User: A phenylalanine on a strand of the MaoC-like domain-containing protein from Ferroacidibacillus organovorans offers both an aromatic ring and backbone hydrogen bonds. How does this 69-residue minibinder meet it?

Target: MSLAYQIGDSLPRLERGPIQADMLTRYAQISGDFNPIHLDEKAANAAGLNGVIAHGMLSMAYAGSMLTQAFGDAGELVDFTVRFRGMVHLGDLVTCEGTVTNIVASDDGKIATIAVSVKTNHQDIAIKGTANVRLKEDVAR

Starting binder: MEELIEALARFFQRAELGSTARIKIESKDGDEVRFYAEVENPTRSVSVTFEVPKEEIPKVFSGLFKEVA

Predicted complex (target, then binder):
Amino acid sequence: MSLAYQIGDSLPRLERGPIQADMLTRYAQISGDFNPIHLDEKAANAAGLNGVIAHGMLSMAYAGSMLTQAFGDAGELVDFTVRFRGMVHLGDLVTCEGTVTNIVASDDGKIATIAVSVKTNHQDIAIKGTANVRLKEDVAR
Amino acid sequence: MEELIEALARFFQRAELGSTARIKIESKDGDEVRFYAEVENPTRSVSVTFEVPKEEIPKVFSGLFKEVA
């Protein structure tokens, strides 16, 4: 049986953090983004940021992980769009949430639209976005 | 595949506060899909497209969304 989703359903949330400096160093190495606001507290403070902030794409990666974990082999991510709305600081806990906002029929099953958010333990929104996932129907596996 | 994942990660370093990032996967015949990436921010809008074997898409997402822990 494929996953049964209805409009209004929530995906399993994904929690990450606290955000640590070695995570940001590793992400800088992977991404090539060595902007000192992610790596050096003095540089971040000089930029007016009240401490080091995480790369925006780290938050997108967490949200992407939530989507792939929620659907696994039962769904294929088709479209994923995010807007970077806020900053995540060292020490923050991050919660990713997804809610089904629409389901439409397609040739190969259904397309679910997921409203995606990434929030900190201070309830600040780091990311808001939308994903479309193609759901496979009734495929024995 | 590692080179593609690194190129995508480097591409997405353009994302900053207020930017929009988009990934789209479009089916093609048989075994391939089209992977589209875009970043739009106040100073620029850039995009890149790759054709990737469908069975490799989980690896691309795993690598791109890899959690550094």

Advisor: That is target F84. The binder's first strand pairs with the target backbone from there to V78, while its first helix and tail lie against the target's helices. All structures and binding effects here are computed, with none measured. Each trial is compared with the parent, the best design so far.

User: What does the binder swap I25D do?

Advisor: It brings a large predicted loss. I25 pairs with the backbone of target V78 and packs against it; with aspartate, no reliable pose emerges. A charged group that forms strands poorly probably suits neither role.

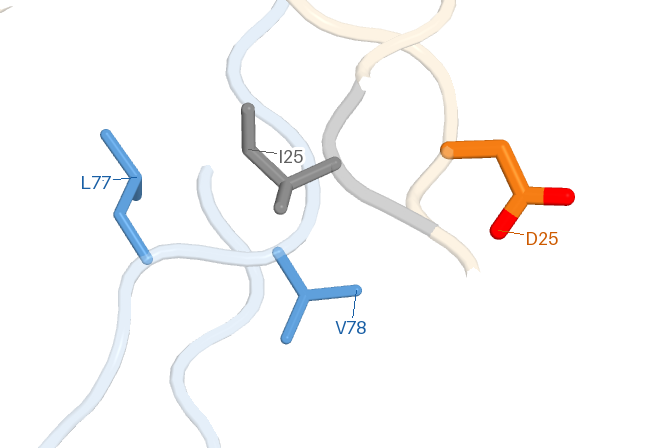
I25D overlaid on the parent's pose by target L77 and V78, with the old side chain gray, the new orange and target residues blue. Dashes in these pictures mark polar contacts in a single prediction; only those that persist from model to model count as bonds in the text.

User: And R10E, in the first helix?

Advisor: The modelled interface deteriorates. Either side chain only grazes target S31, and binder E67 even adds a contact with target S65, so the contacts leave this unexplained.

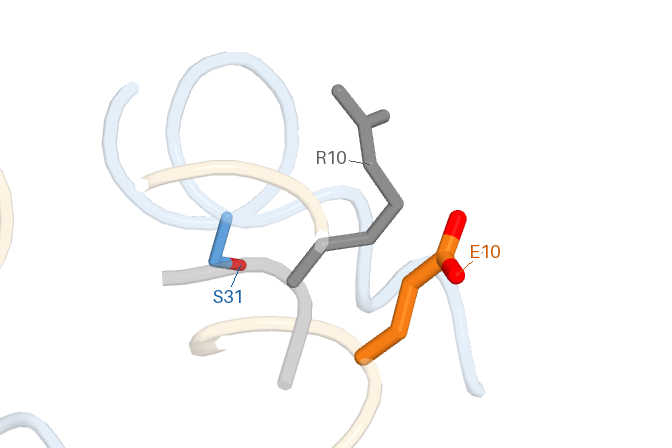
R10E beside target S31.

User: How about R10P?

Advisor: A predicted loss. The faint touch on target S31 disappears, though proline's disruption of the helix backbone may matter more.

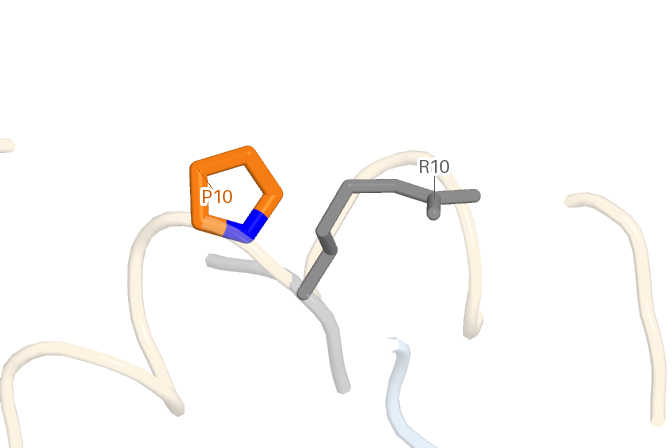
R10P, with the parent overlaid on the new pose and no target residue near enough to draw.

User: What happens with Q13E?

Advisor: The modelled interface deteriorates. Q13 rests against target D33, and glutamate keeps that contact while putting two negative charges together. Repulsion probably outweighs a new hydrogen bond from the backbone of binder G18 to target R83.

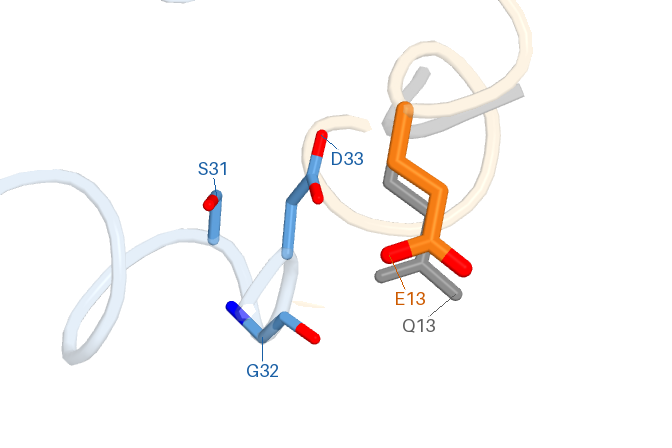
Q13E near target S31, G32 and D33.

User: What about R10Q together with F12Y?

Advisor: The pair gives a predicted loss. Q10 drifts from target S31, while Y12 lies against target M57 just as F12 does. Neither swap can be blamed individually.

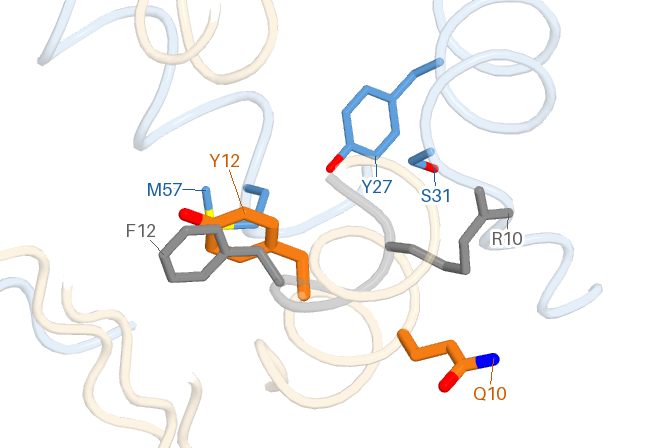
F12Y and R10Q with target Y27, S31 and M57.

User: And F12I alone?

Advisor: The modelled interface deteriorates sharply. In place of a ring packed on target M57, there is no dependable binding arrangement. Isoleucine is also hydrophobic, so its shorter, branched shape is the likely problem.

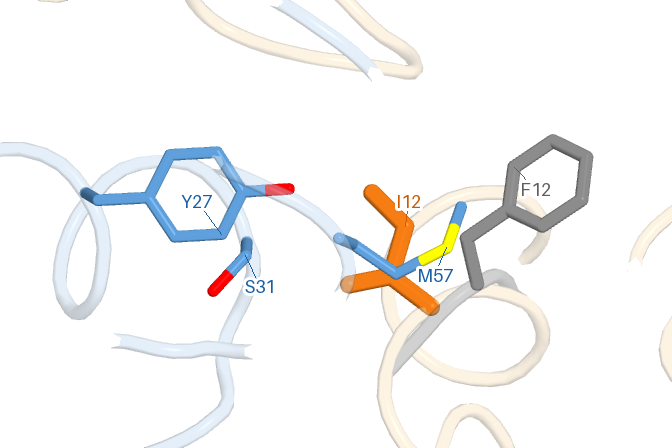
F12I near target Y27, S31 and M57.

User: What does L17W do in the loop before the strand?

Advisor: It yields a predicted loss. Leucine lies on target R85 and G86; tryptophan keeps G86 but trades R85 for I53 and M87. The bulkier ring reaches further, apparently without fitting as well.

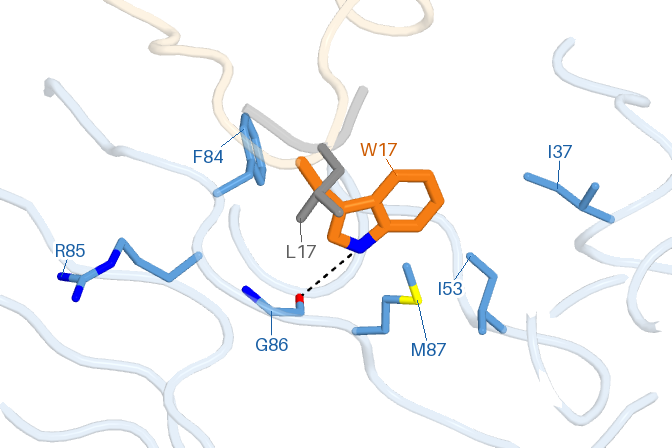
L17W among target I37, I53, F84, R85, G86 and M87.

User: How does A21K fare?

Advisor: The modelled interface deteriorates, and the pose becomes uncertain. A21 faces target M60 and F84 while its backbone pairs with V82. Lysine would push a long, charged side chain into that oily patch, which is probably costly.

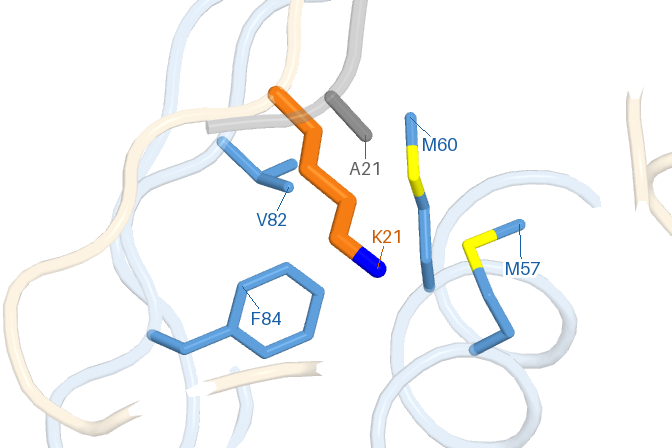
A21K facing target M57, M60, V82 and F84.

User: And F12Y combined with I23V?

Advisor: Together they bring a predicted loss. Y12 still meets target M57, and V23 keeps the backbone pairing with target F80 but no longer reaches M60. F12Y appears in both losing pairs, though never alone, so its share is unclear.

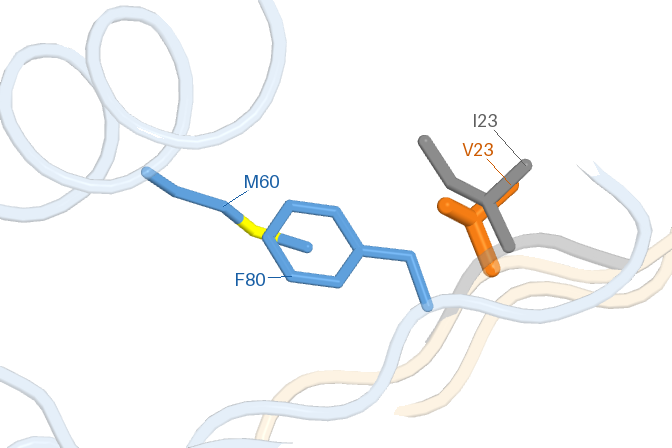
The I23V swap by target M60 and F80.

User: What about reversing a charge with K28E?

Advisor: That gives a predicted gain, and E28 enters the parent. K28 has no lasting target contact, whereas glutamate forms a salt bridge with target R134. Binder R22 also gains a bridge to target D79. These charge pairs seem to outweigh losing I23's packing on target M60 and F65's backbone hydrogen bond to target S65.

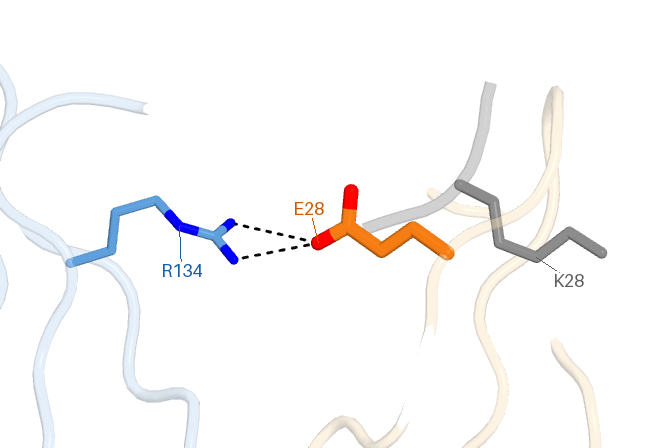
K28E beside target R134.

User: Does A69V, at the tip of the tail, change anything?

Advisor: The modelled interface is essentially unchanged, so the parent keeps alanine. A69 has no stable contact, and valine merely brushes target R26.

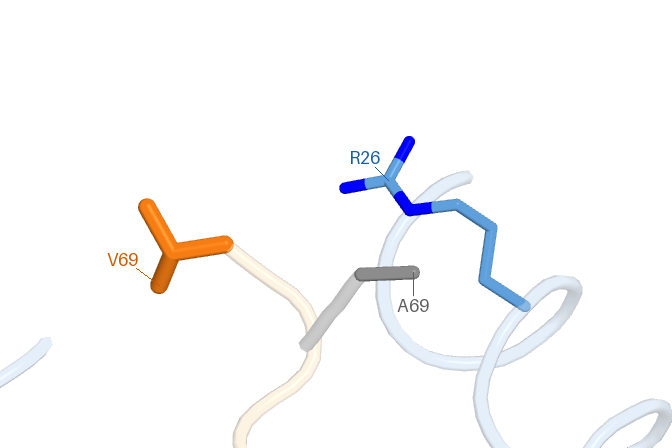
A69V near target R26, with the parent overlaid on the new pose.

User: And F65S?

Advisor: A large predicted loss. F65 nestles among target A61, G64, L77 and F80, whereas serine touches only Y62. The binder's R22 and E28 salt bridges vanish too, as does R22's hydrogen bond to target T81. This suggests that a hydrophobic anchor here steadies the wider interface.

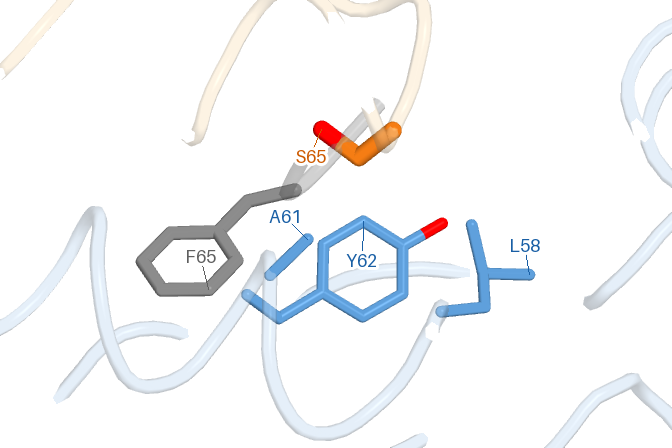
F65S by target L58, A61 and Y62, with the parent overlaid on the new pose.

User: What comes of L17E?

Advisor: The modelled interface deteriorates. Glutamate keeps leucine's contacts with target R85 and G86, but forms no salt bridge with the arginine. It may pay for covering this surface with a charge and get little back.

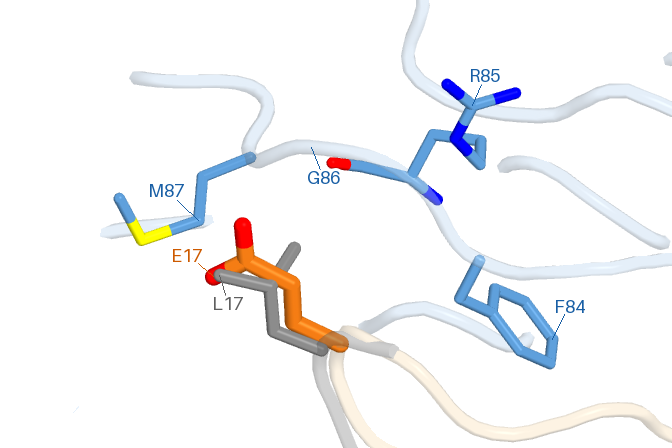
L17E along target F84, R85, G86 and M87.

User: How about F12P?

Advisor: The result is a predicted loss. Proline keeps target M57 and adds D33. Binder A15 gains packing on M57 and F65 regains its hydrogen bond to target S65, while R22 loses its bond to target T81. The added contacts apparently cannot make up for a missing ring and a possibly strained helix.

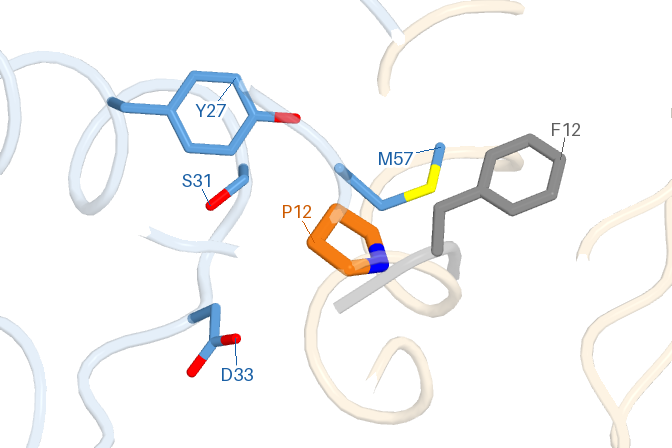
F12P near target Y27, S31, D33 and M57, with the parent overlaid on the new pose.

User: And Q13P?

Advisor: The modelled interface deteriorates severely. Glutamine sits against target D33, but the proline variant has no trustworthy placement. Lacking a backbone NH, proline probably distorts the end of the helix that presents F12.

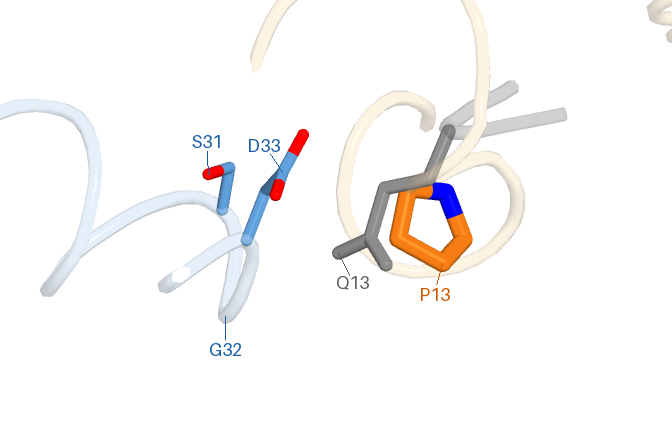
Q13P by target S31, G32 and D33.

User: What does A21V do?

Advisor: The modelled interface improves, and V21 is carried forward. Valine retains alanine's packing on target M60 and F84 and its pairing with V82. Binder F61 gains contact with target V78, though R22's bridge to target D79 lapses. Valine favors strands and plausibly fills the space more snugly, without lysine's length or charge.

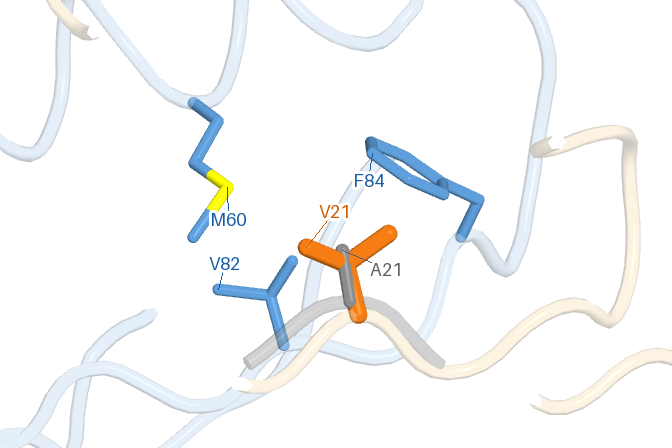
A21V against target M60, V82 and F84.

User: And F65L?

Advisor: A predicted gain, so L65 joins the parent. F65 by now touches target M57, M60, A61 and F80, and leucine keeps all but M57. Unlike serine, it preserves a hydrophobic anchor. It may fit more comfortably than the ring, although the contacts alone do not explain the gain.

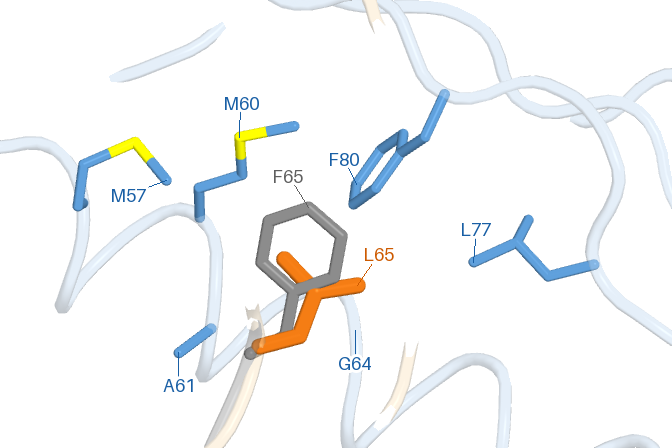
F65L among target M57, M60, A61, G64, L77 and F80.

User: What about Q13N with F61Y?

Advisor: The modelled interface improves, and the parent takes both swaps. Q13 in the parent hydrogen-bonds to the backbone of target G32; N13 bonds to that of S31 instead, still resting on D33. In the second helix, Y61 keeps F61's packing on target L77, gives up V78 and adds a hydrogen bond to L77's backbone. Binder R22 recovers its bridge to target D79. Either swap, or both, could be responsible.

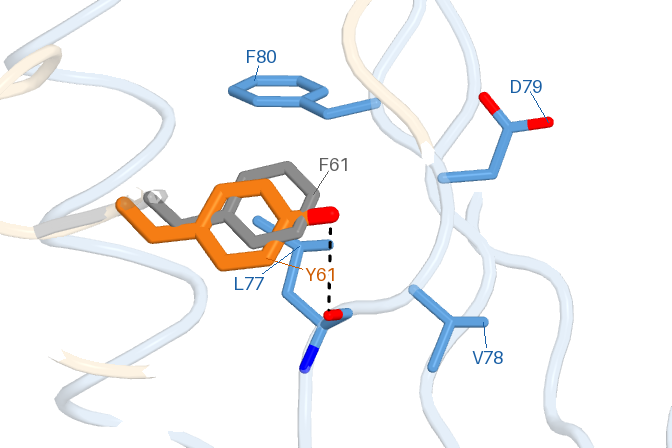
F61Y beside target L77, V78, D79 and F80.

User: How does V21Y fare?

Advisor: It causes a large predicted loss. V21 fits against target M57, M60 and F84 and pairs with V82, while tyrosine leaves no convincing pose. Set beside alanine, valine and lysine, this suggests a hydrophobic space with limited room.

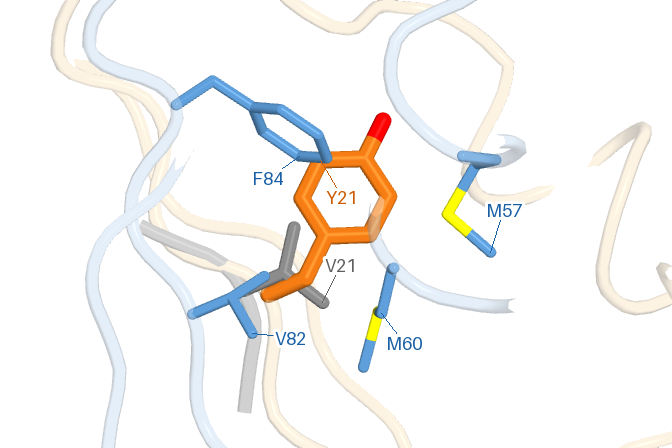
V21Y facing target M57, M60, V82 and F84.

User: Which design comes out best overall?

Advisor: The one carrying Q13N, A21V, K28E, F61Y and F65L. It shows a large predicted gain over the start, with a confidently modelled interface.

Final binder: MEELIEALARFFNRAELGSTVRIKIESEDGDEVRFYAEVENPTRSVSVTFEVPKEEIPKVYSGLLKEVA

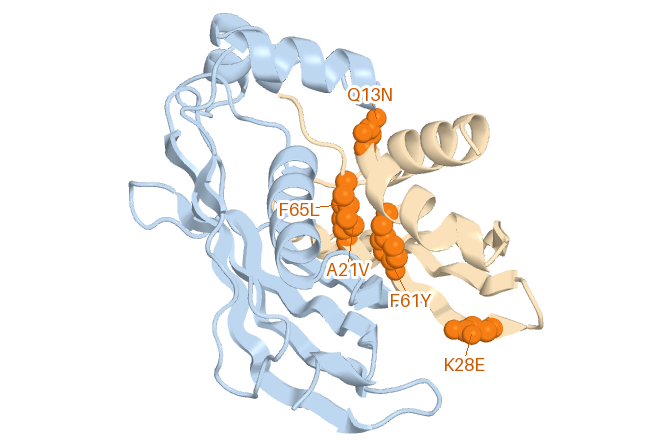
The final complex, with the target pale blue, the binder pale orange and side chains changed from the start as orange spheres.

User: So what does this target want from a binder?

Advisor: The predictions favor a strand paired with target V78, F80, V82 and F84, backed by well-sized hydrophobic side chains. On the binder, that means valine at 21 against target M57, M60 and F84, isoleucine at 25 on V78, phenylalanine at 12 on M57, leucine at 17 on R85 and G86, and leucine at 65 against M60, A61 and F80.

Around that core, they favor an acid at binder 28 for target R134, even with target D108 nearby, and a neutral amide at 13 beside target D33. N13 and Y61, which both bond to the target backbone, are supported only as a pair. Binder R22 and E67 bridge to target D79 and R16, and V68 packs on target M23, R26 and Y27, but those three binder positions are untested.

The predictions disfavor acids at binder 10, 13, 17 and 25, proline at 10, 12 and 13, isoleucine at 12, tryptophan at 17, long or bulky side chains at 21, and a small polar residue at 65.